# Side-chain substitutions in a nanobody against a C40 family peptidase

The target is a C40 family peptidase from Levilactobacillus.

Target sequence: MGGITPAGVDCSGLVYALHRALGYAIPRDAQDQFANGYPIAPEELVAGDLVFFAQDHGTGTIHHVGLYAGNGQMIHAPKPGKKVQLAPLTTTELAPEYAGARRFWQ

Starting nanobody, numbered sequentially along the chain: QVQLVESGGGLVQAGGSLRLSCAASGRTFGISRMGWFRQAQGKEREFVATIWLKVGLTYYTNSVKGRFTISRDDATNTVYLQMNSLKPEDTAIYYCAAQRRSSIDKEMYEGDVDYWGQGTQVTVSS

Backbone model:
């Protein structure tokens, strides 16, 4: 988990910063975000929800989180040092690793 | 009422590939997810893979992860199961399943399935 910069945010830092900008407190680390958020079924996803991906095809250690943006897409920082992107939830590298979805705002 | 029709089963040698199709027809509005189960002779039917239709997310049972890919074509209400690197242990009748109820569970459970296909046989020879 790296720092937060315009070009170098990590995945959990991005969603943390976005929630903070809207006045919502959430944990900084992805694993804590996954552990403490309200569970959301994929068919109930709305923009602003968090989607998590984990090792062992979705059952192991959380290694990625993105912010659902609607229409099957998420906003995420794909790797430390990479720019923030809008990408399909179904990207080849992440698709088999879906771990769950969470909501902190209500 | 929803009808599910599977196709694409058959006999294949170990290491080979098959692509199963499941065409859904009827009142398909409101189906939240579709998936595949399989039943080997003498065993209980088990979950294989699922796709959440609204968002396209997928989930797989451990024994098929990395080898099987579930996908969909919304224009035709068809779900596919691409099965690569097939093993004799994959031999089973494969059933398409559809579920209306939303759930946080990653696997589908038989008790939540509303519609089943008739099944298609997949046989993997050594």
């Amino acid at each position: 988990m790296g720092g937060i910069t315009p070009a170098g945010v990590d995945c959990s830092g991005l969603v943390y910063a976005l929630h903070r900008a809207l006045g919502y407190a959430i944990p900084r680390d992805a694993q804590d975000q996954f552990a403490n958020g309200y569970p959301i079924a994929p068919e109930e996803l709305v923009a602003g929800d968090l989607v998590f991906f984990a090792q062992d095809h979705g059952t192991g250690t959380i290694h990625h989180v993105g912010l659902y943006a609607g229409n099957g897409q998420m906003i995420h920082a794909p790797k430390p040092g990479k720019k923030v992107q809008l990408a399909p939830l179904t990207t080849t590298e992440l698709a088999p690793e879906y771990a769950g979805a969470r909501r902190f705002w209500q | 009422q929803v009808q599910l029709v599977e196709s694409g089963g058959g006999l294949v040698q170990a290491g080979g590939s098959l692509r199963l199709s499941c065409a859904a027809s009827g009142r398909t509005f409101g189906i939240s997810r579709m998936g595949w189960f399989r039943q080997a002779q003498g065993k209980e039917r088990e979950f294989v893979a699922t796709i959440w239709l609204k968002v396209g997310l997928t989930y797989y049972t451990n024994s098929v992860k990395g080898r099987f890919t579930i996908s969909r074509d919304d224009a035709t209400n068809t779900v596919y199961l691409q099965m690569n690197s097939l093993k004799p242990e994959d031999t089973a009748i494969y059933y398409c399943a559809a579920q209306r109820r939303s759930s946080i569970d990653k696997e589908m459970y038989e008790g939540d399935v509303d519609y089943w296909g008739q099944g298609t046989q997949v046989t993997v020879s050594s």

All structures and outcomes here rest on computational predictions of the interface, not on measured affinities or other experiments.

1. The first substitution is W52D, in the binder's CDR2, where tryptophan lies against target P42, E43 and Y98. The calculation strongly disfavors it and yields no reliable model of the complex. Aspartate probably fails by removing a broad nonpolar surface and bringing a negative charge close to target E43. The starting sequence remains the working design.

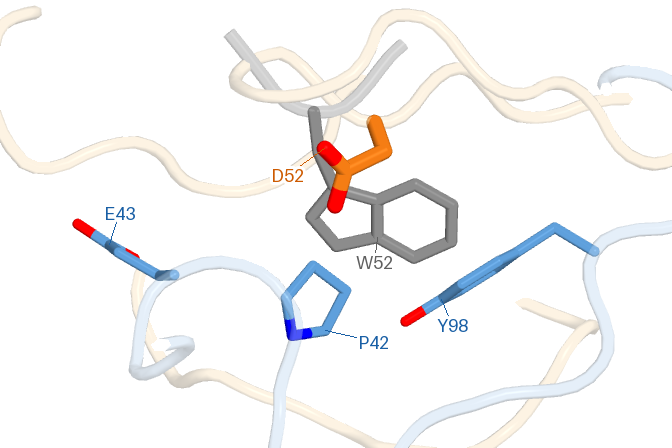
W52D beside target P42, E43 and Y98, with the old side chain gray, the new one orange and target residues blue. The close-ups each come from a single predicted structure, whose polar contacts are dashed; the text follows the consensus of the predictions, so the two can differ.

2. L57F replaces a CDR2 leucine that touches target P42, L89 and Y98. The calculation is essentially indifferent, so leucine stays. Phenylalanine keeps those partners and adds target V51, F53 and T90, while binder T58 gains a backbone hydrogen bond with target A95. Binder V55 trades target P42 for L89 and T90. The site appears to have room for a ring, but the extra contacts bring no clear advantage.

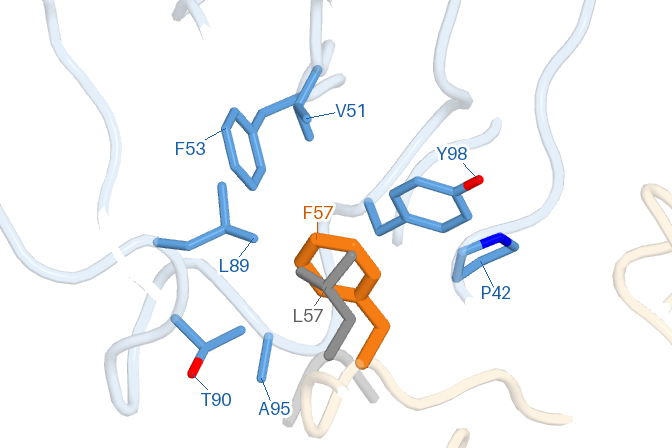
L57F among target P42, V51, F53, L89, T90, A95 and Y98.

3. Y59G removes a CDR2 side chain that only grazes target H57, T59 and Y98. It is disfavored and set aside. Glycine makes no lasting contact, and binder K106 loses its interactions with target G58 and A99. The ring may support neighboring parts of the binder, or glycine may leave the backbone too flexible.

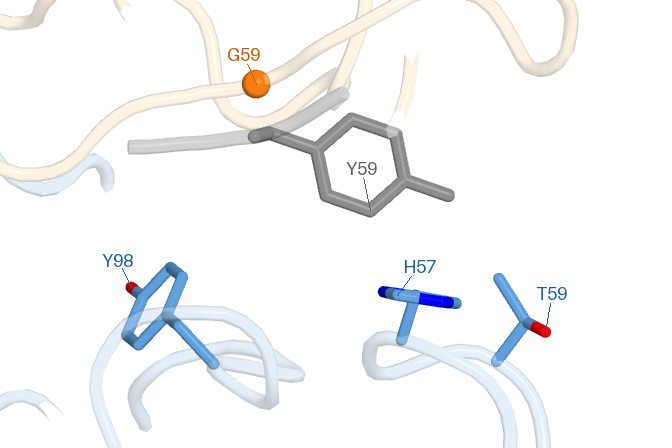
Y59G near target H57, T59 and Y98.

4. I104T+K106I alters CDR3, where I104 rests on target P39, I40 and A41, and K106 touches target A99 and hydrogen-bonds to the backbone of G58 and A99. The pair is strongly disfavored, leaving the working design unchanged. No dependable binding arrangement emerges. Less nonpolar surface at 104 or a β-branched side chain at 106 could be responsible, but this round cannot separate them.

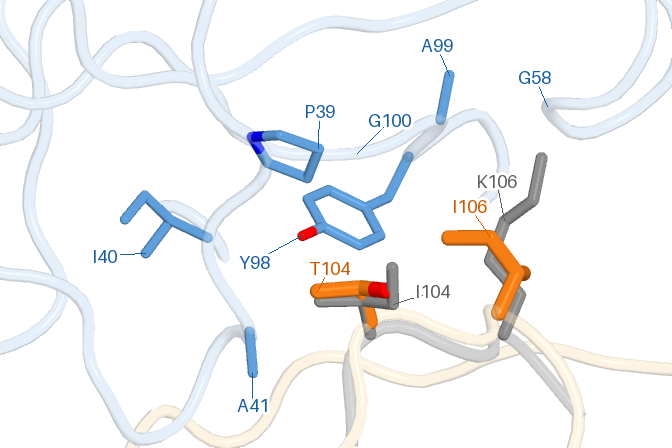
I104T+K106I with target P39, I40, A41, G58 and A99.

5. S102H+K106L replaces the same lysine along with a CDR3 serine that touches target E44. The calculation favors this pair, and it enters the working design. H102 lies against target E43 and E44 and hydrogen-bonds to E44, while L106 exchanges the lysine's contacts for packing against target Y98. Binder S32 gains a hydrogen bond to target E43, and binder V55 eases away from target P42. Histidine plausibly suits the acidic loop and leucine the aromatic ring, though neither can take sole credit.

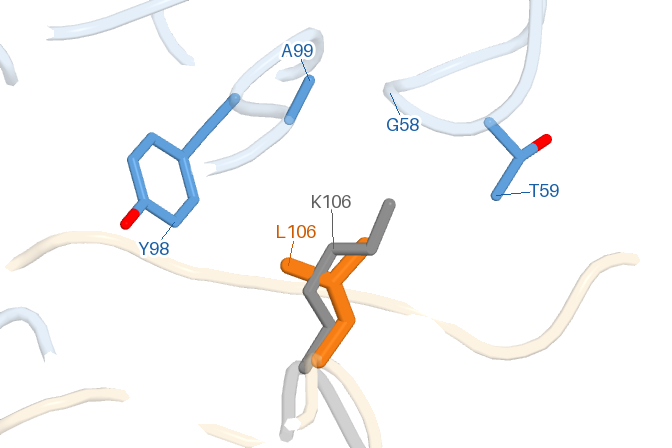
K106L beside target G58, T59, Y98 and A99.

6. S103G+E110K changes two peripheral CDR3 residues: S103 brushes target A41, P42 and E43, and E110 has no persistent target partner. The variant is disfavored and dropped. Contacts at both positions stay as they were, but binder H102 no longer packs against target E44. An indirect effect on the loop, through flexibility or charge, is possible.

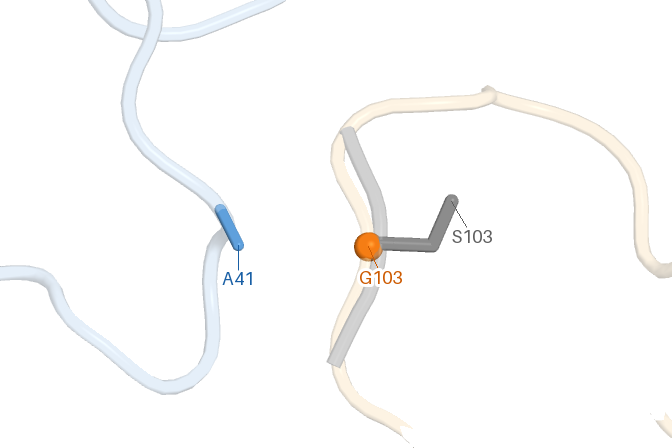
S103G next to target A41.

7. In H102T+S103R, the binder gives up the histidine that engages target E43 and E44 and the serine that skims A41, P42 and E43. The calculation strongly disfavors the combination, and neither substitution is kept. With no trustworthy complex to inspect, the reason is conjecture: threonine may be a poor stand-in for the imidazole ring, or arginine may crowd the target loop despite its complementary charge.

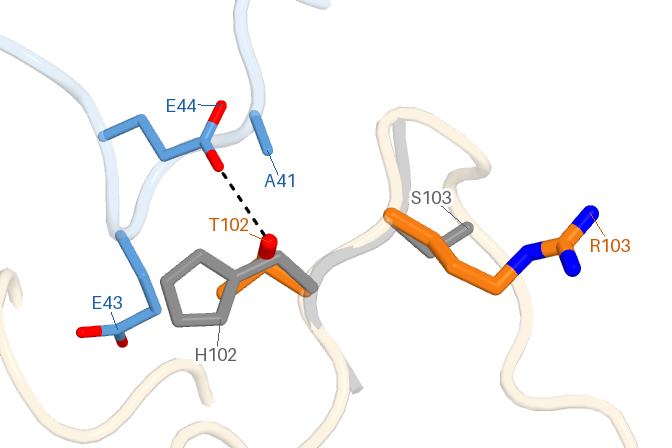
H102T+S103R with target A41, E43 and E44.

8. S103Y+L106V enlarges that lightly engaged serine and shortens the leucine resting on target Y98. This round is strongly disfavored, so the working design stands. The binder cannot be placed with confidence. Position 103 may have little room for bulk, and valine, which branches close to the backbone, may not reach the surface that leucine covers.

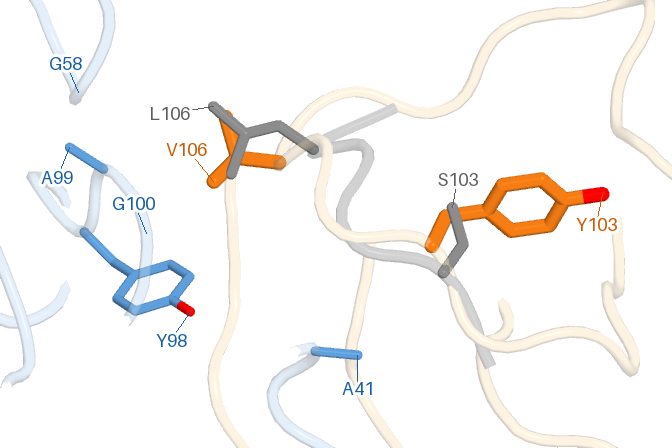
S103Y+L106V with target A41, G58, Y98 and A99.

9. S32A+V55T+Y59F spans CDR1 and CDR2. Binder S32 touches and hydrogen-bonds to target E43, V55 sits loosely beside target P42, L45, Y68, L89 and T90, and Y59 now rests on target T59. The set is strongly disfavored and is not adopted. No convincing complex is predicted. Alanine cannot supply the serine's side-chain hydrogen bond, and threonine brings a hydroxyl toward a largely nonpolar patch, but any of the three substitutions could contribute.

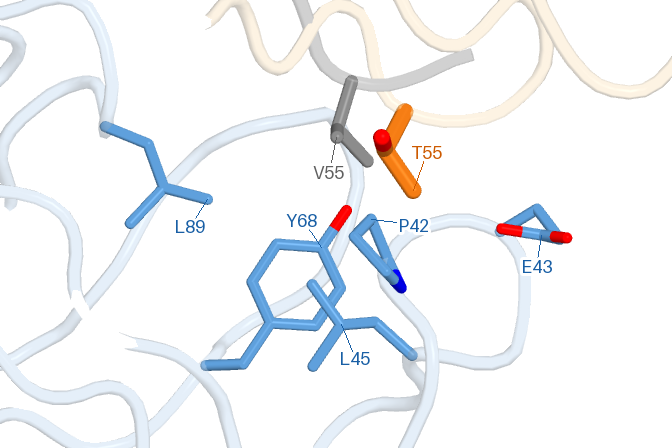
V55T near target P42, E43, L45, Y68 and L89.

10. Y59F alone removes the hydroxyl from the binder ring that lies on target T59. It is favored by the calculation and joins the working design. Phenylalanine touches the same residue, so the contacts do not explain the gain. The result does suggest that the difficulty in round 9 comes from S32A, V55T or both.

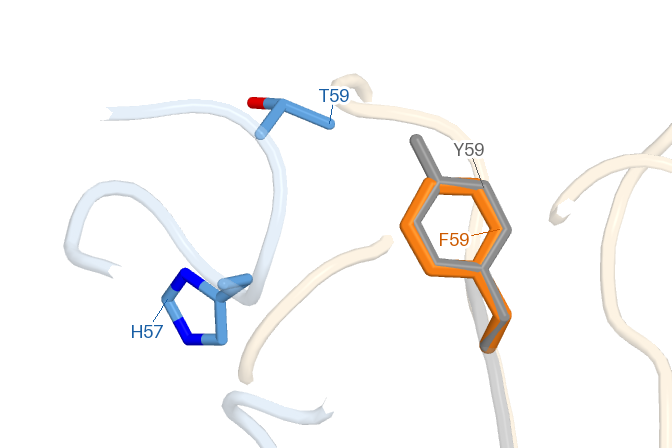
Y59F beside target H57 and T59.

11. H102S+I104T replaces the histidine on target E43 and E44 and the isoleucine on target P39, I40 and A41. The calculation disfavors the pair, and it is discarded. T104 retains all three partners. S102 still touches E43 and hydrogen-bonds to E44, but no longer packs against E44. Target E43 also loses its hydrogen bond with binder S32 and its packing with W52, although binder V55 regains target P42. Looser engagement of the two glutamates is a plausible cause, which cannot be assigned to either substitution alone.

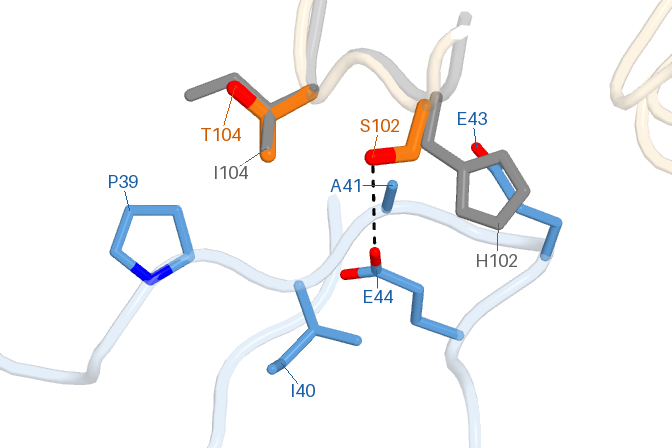
H102S+I104T along target P39, I40, A41, E43 and E44.

12. V55Y puts a large aromatic residue where valine makes glancing contact with target P42, L45, Y68, L89 and T90. It is strongly disfavored, and valine stays. The prediction gives no secure placement for the binder. One reading is that tyrosine is hard to accommodate among the binder residues that surround it in this design.

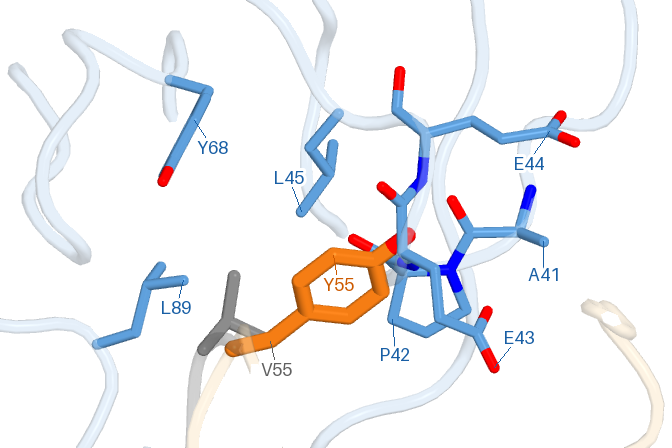
V55Y laid onto the earlier design's pose, near target P42, L45, Y68 and L89.

13. V55A+R101K shrinks the same valine and exchanges a CDR3 arginine that just reaches target E43. This pair is also strongly disfavored and left behind. A55 keeps only faint contact with target P42 and T90, and K101 remains marginal at E43. Binder K54 loses both its packing and a hydrogen bond with target E43. Alanine may underfill its site and unsettle the adjacent lysine, although R101K could also play a part.

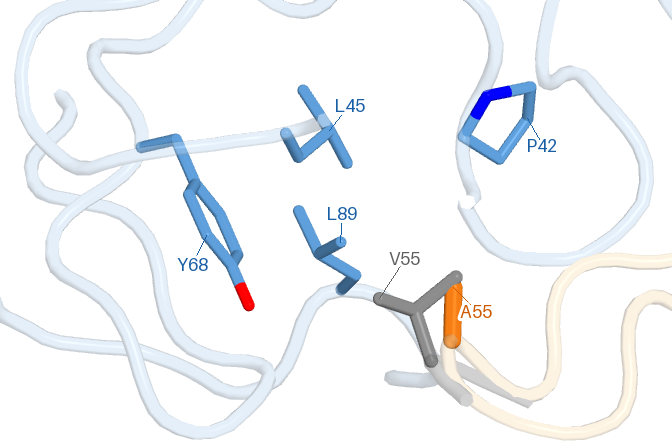
V55A with target P42, L45, Y68 and L89.

14. S32G+L57I+H102F alters all three CDRs. S32 and H102 hydrogen-bond to target E43 and E44, respectively, and L57 lies against target P42, L89 and Y98. The calculation strongly disfavors the variant, so the working design is retained. There is no reliable complex to examine. Neither glycine nor phenylalanine offers a side-chain hydrogen bond to the glutamates, which may explain the result, as may the altered branching at 57.

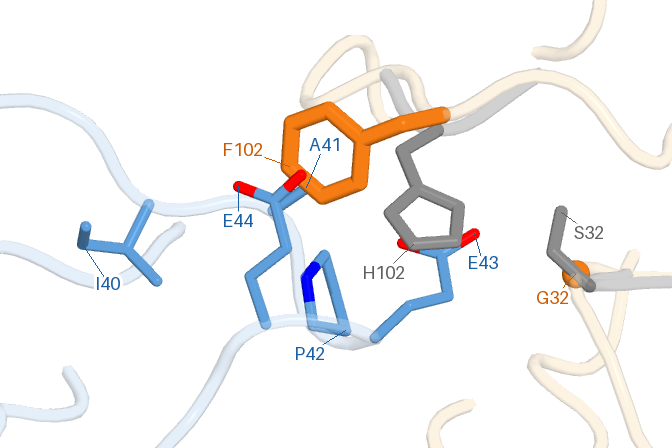
S32G+H102F laid onto the earlier design's pose, beside target P42, E43 and E44.

15. V55Y+L57F+I104T replaces the valine loosely adjoining target L45 and Y68, the leucine on target P42, L89 and Y98, and the isoleucine on target P39, I40 and A41. The combination is favored and becomes the working design. Y55 packs against target P42, L45, Y68, G72 and L89 and hydrogen-bonds to Y68, while F57 and T104 keep their predecessors' partners. Binder T58 gains a backbone hydrogen bond with target A95, and framework K65 adds a salt bridge to target D56 and a hydrogen bond to target T59. Binder S32, W52 and K54 each lose an interaction with target E43. Since V55Y alone fares badly in round 12, its effect evidently depends on its companions. F57 may seat CDR2 so that tyrosine fits, as the same bond to A95 appears in round 2, but a contribution from T104 cannot be excluded.

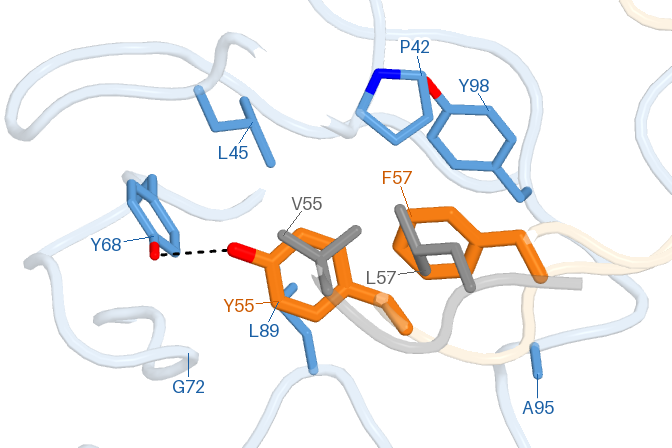
V55Y+L57F among target P42, L45, Y68, G72, L89, A95 and Y98.

16. S32L+L106I changes the serine hydrogen-bonded to target E43 and the leucine that now covers target Y98 and A99. The calculation strongly disfavors this pair, and it is not carried forward. L32 touches E43 without a hydrogen bond, and I106 keeps only A99. Binder H102 switches its hydrogen bond from target E44 to E43, and binder K54 stops packing against E43. Both the disturbed polar network and the lost contact with Y98 may matter.

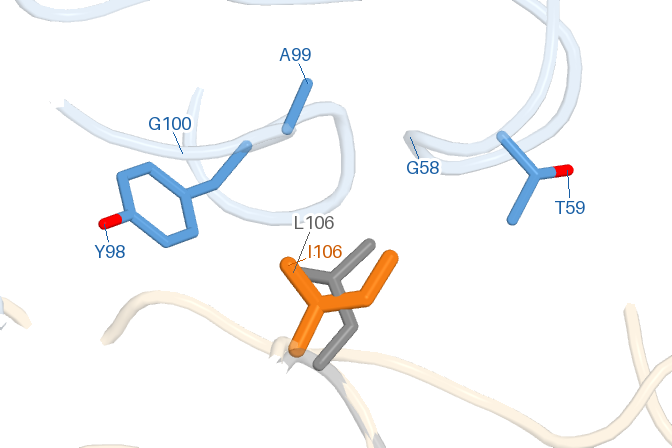
L106I near target G58, T59, Y98 and A99.

17. S32R places a long, positively charged side chain where serine hydrogen-bonds to target E43. It is disfavored, and serine remains. Arginine lies against E43 but forms no salt bridge or hydrogen bond in the model, and binder K54 again loses its packing there. A small, well-placed hydroxyl seems more useful here than an opposite charge.

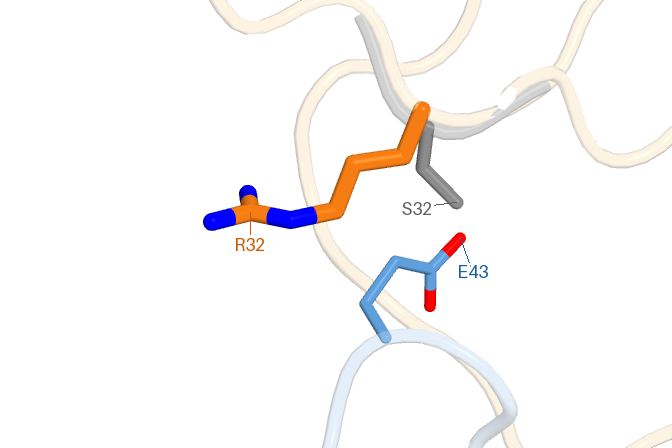
S32R beside target E43.

The best design is the one from round 15, which carries V55Y+L57F+Y59F+S102H+I104T+K106L. The calculation strongly favors it over the start and predicts its interface with confidence.

Final sequence: QVQLVESGGGLVQAGGSLRLSCAASGRTFGISRMGWFRQAQGKEREFVATIWLKYGFTFYTNSVKGRFTISRDDATNTVYLQMNSLKPEDTAIYYCAAQRRHSTDLEMYEGDVDYWGQGTQVTVSS

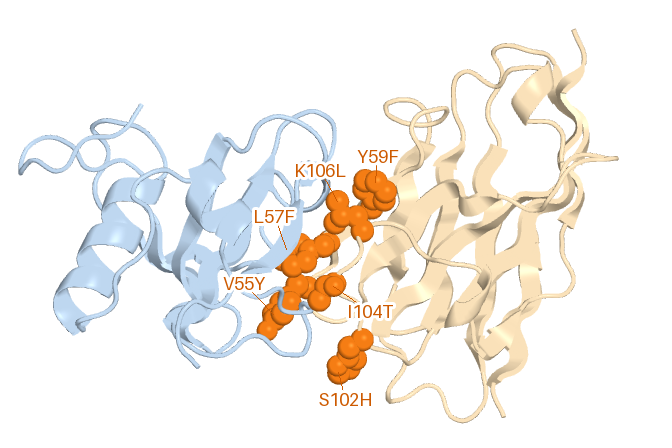
The whole final complex, with the target pale blue, the binder pale orange and side chains that differ from the start as orange spheres.

Against this target, the predictions favor an aromatic CDR2 over the largely nonpolar surface formed by target P42, L45, Y68, L89 and Y98. Binder W52 and F57 share P42 and Y98, and Y55 reaches Y68, although tyrosine is favored only in the company of F57 and T104. Phenylalanine is preferred to tyrosine at binder position 59, against target T59. In CDR3, leucine at 106 covers target Y98 and A99, and either isoleucine or threonine at 104 can lie along target P39 to A41.

At the target's acidic residues, the favored design supplies polar partners: a small hydrogen-bonding S32 for E43, with K54 packed alongside, H102 for E44, and framework K65 for D56. The predictions argue against aspartate at binder position 52, glycine at 59 and arginine at 32. Other replacements of S32, H102 or S103, alanine or threonine at 55, and β-branched residues at 106 also look unpromising, with less certainty because they appear only in combinations.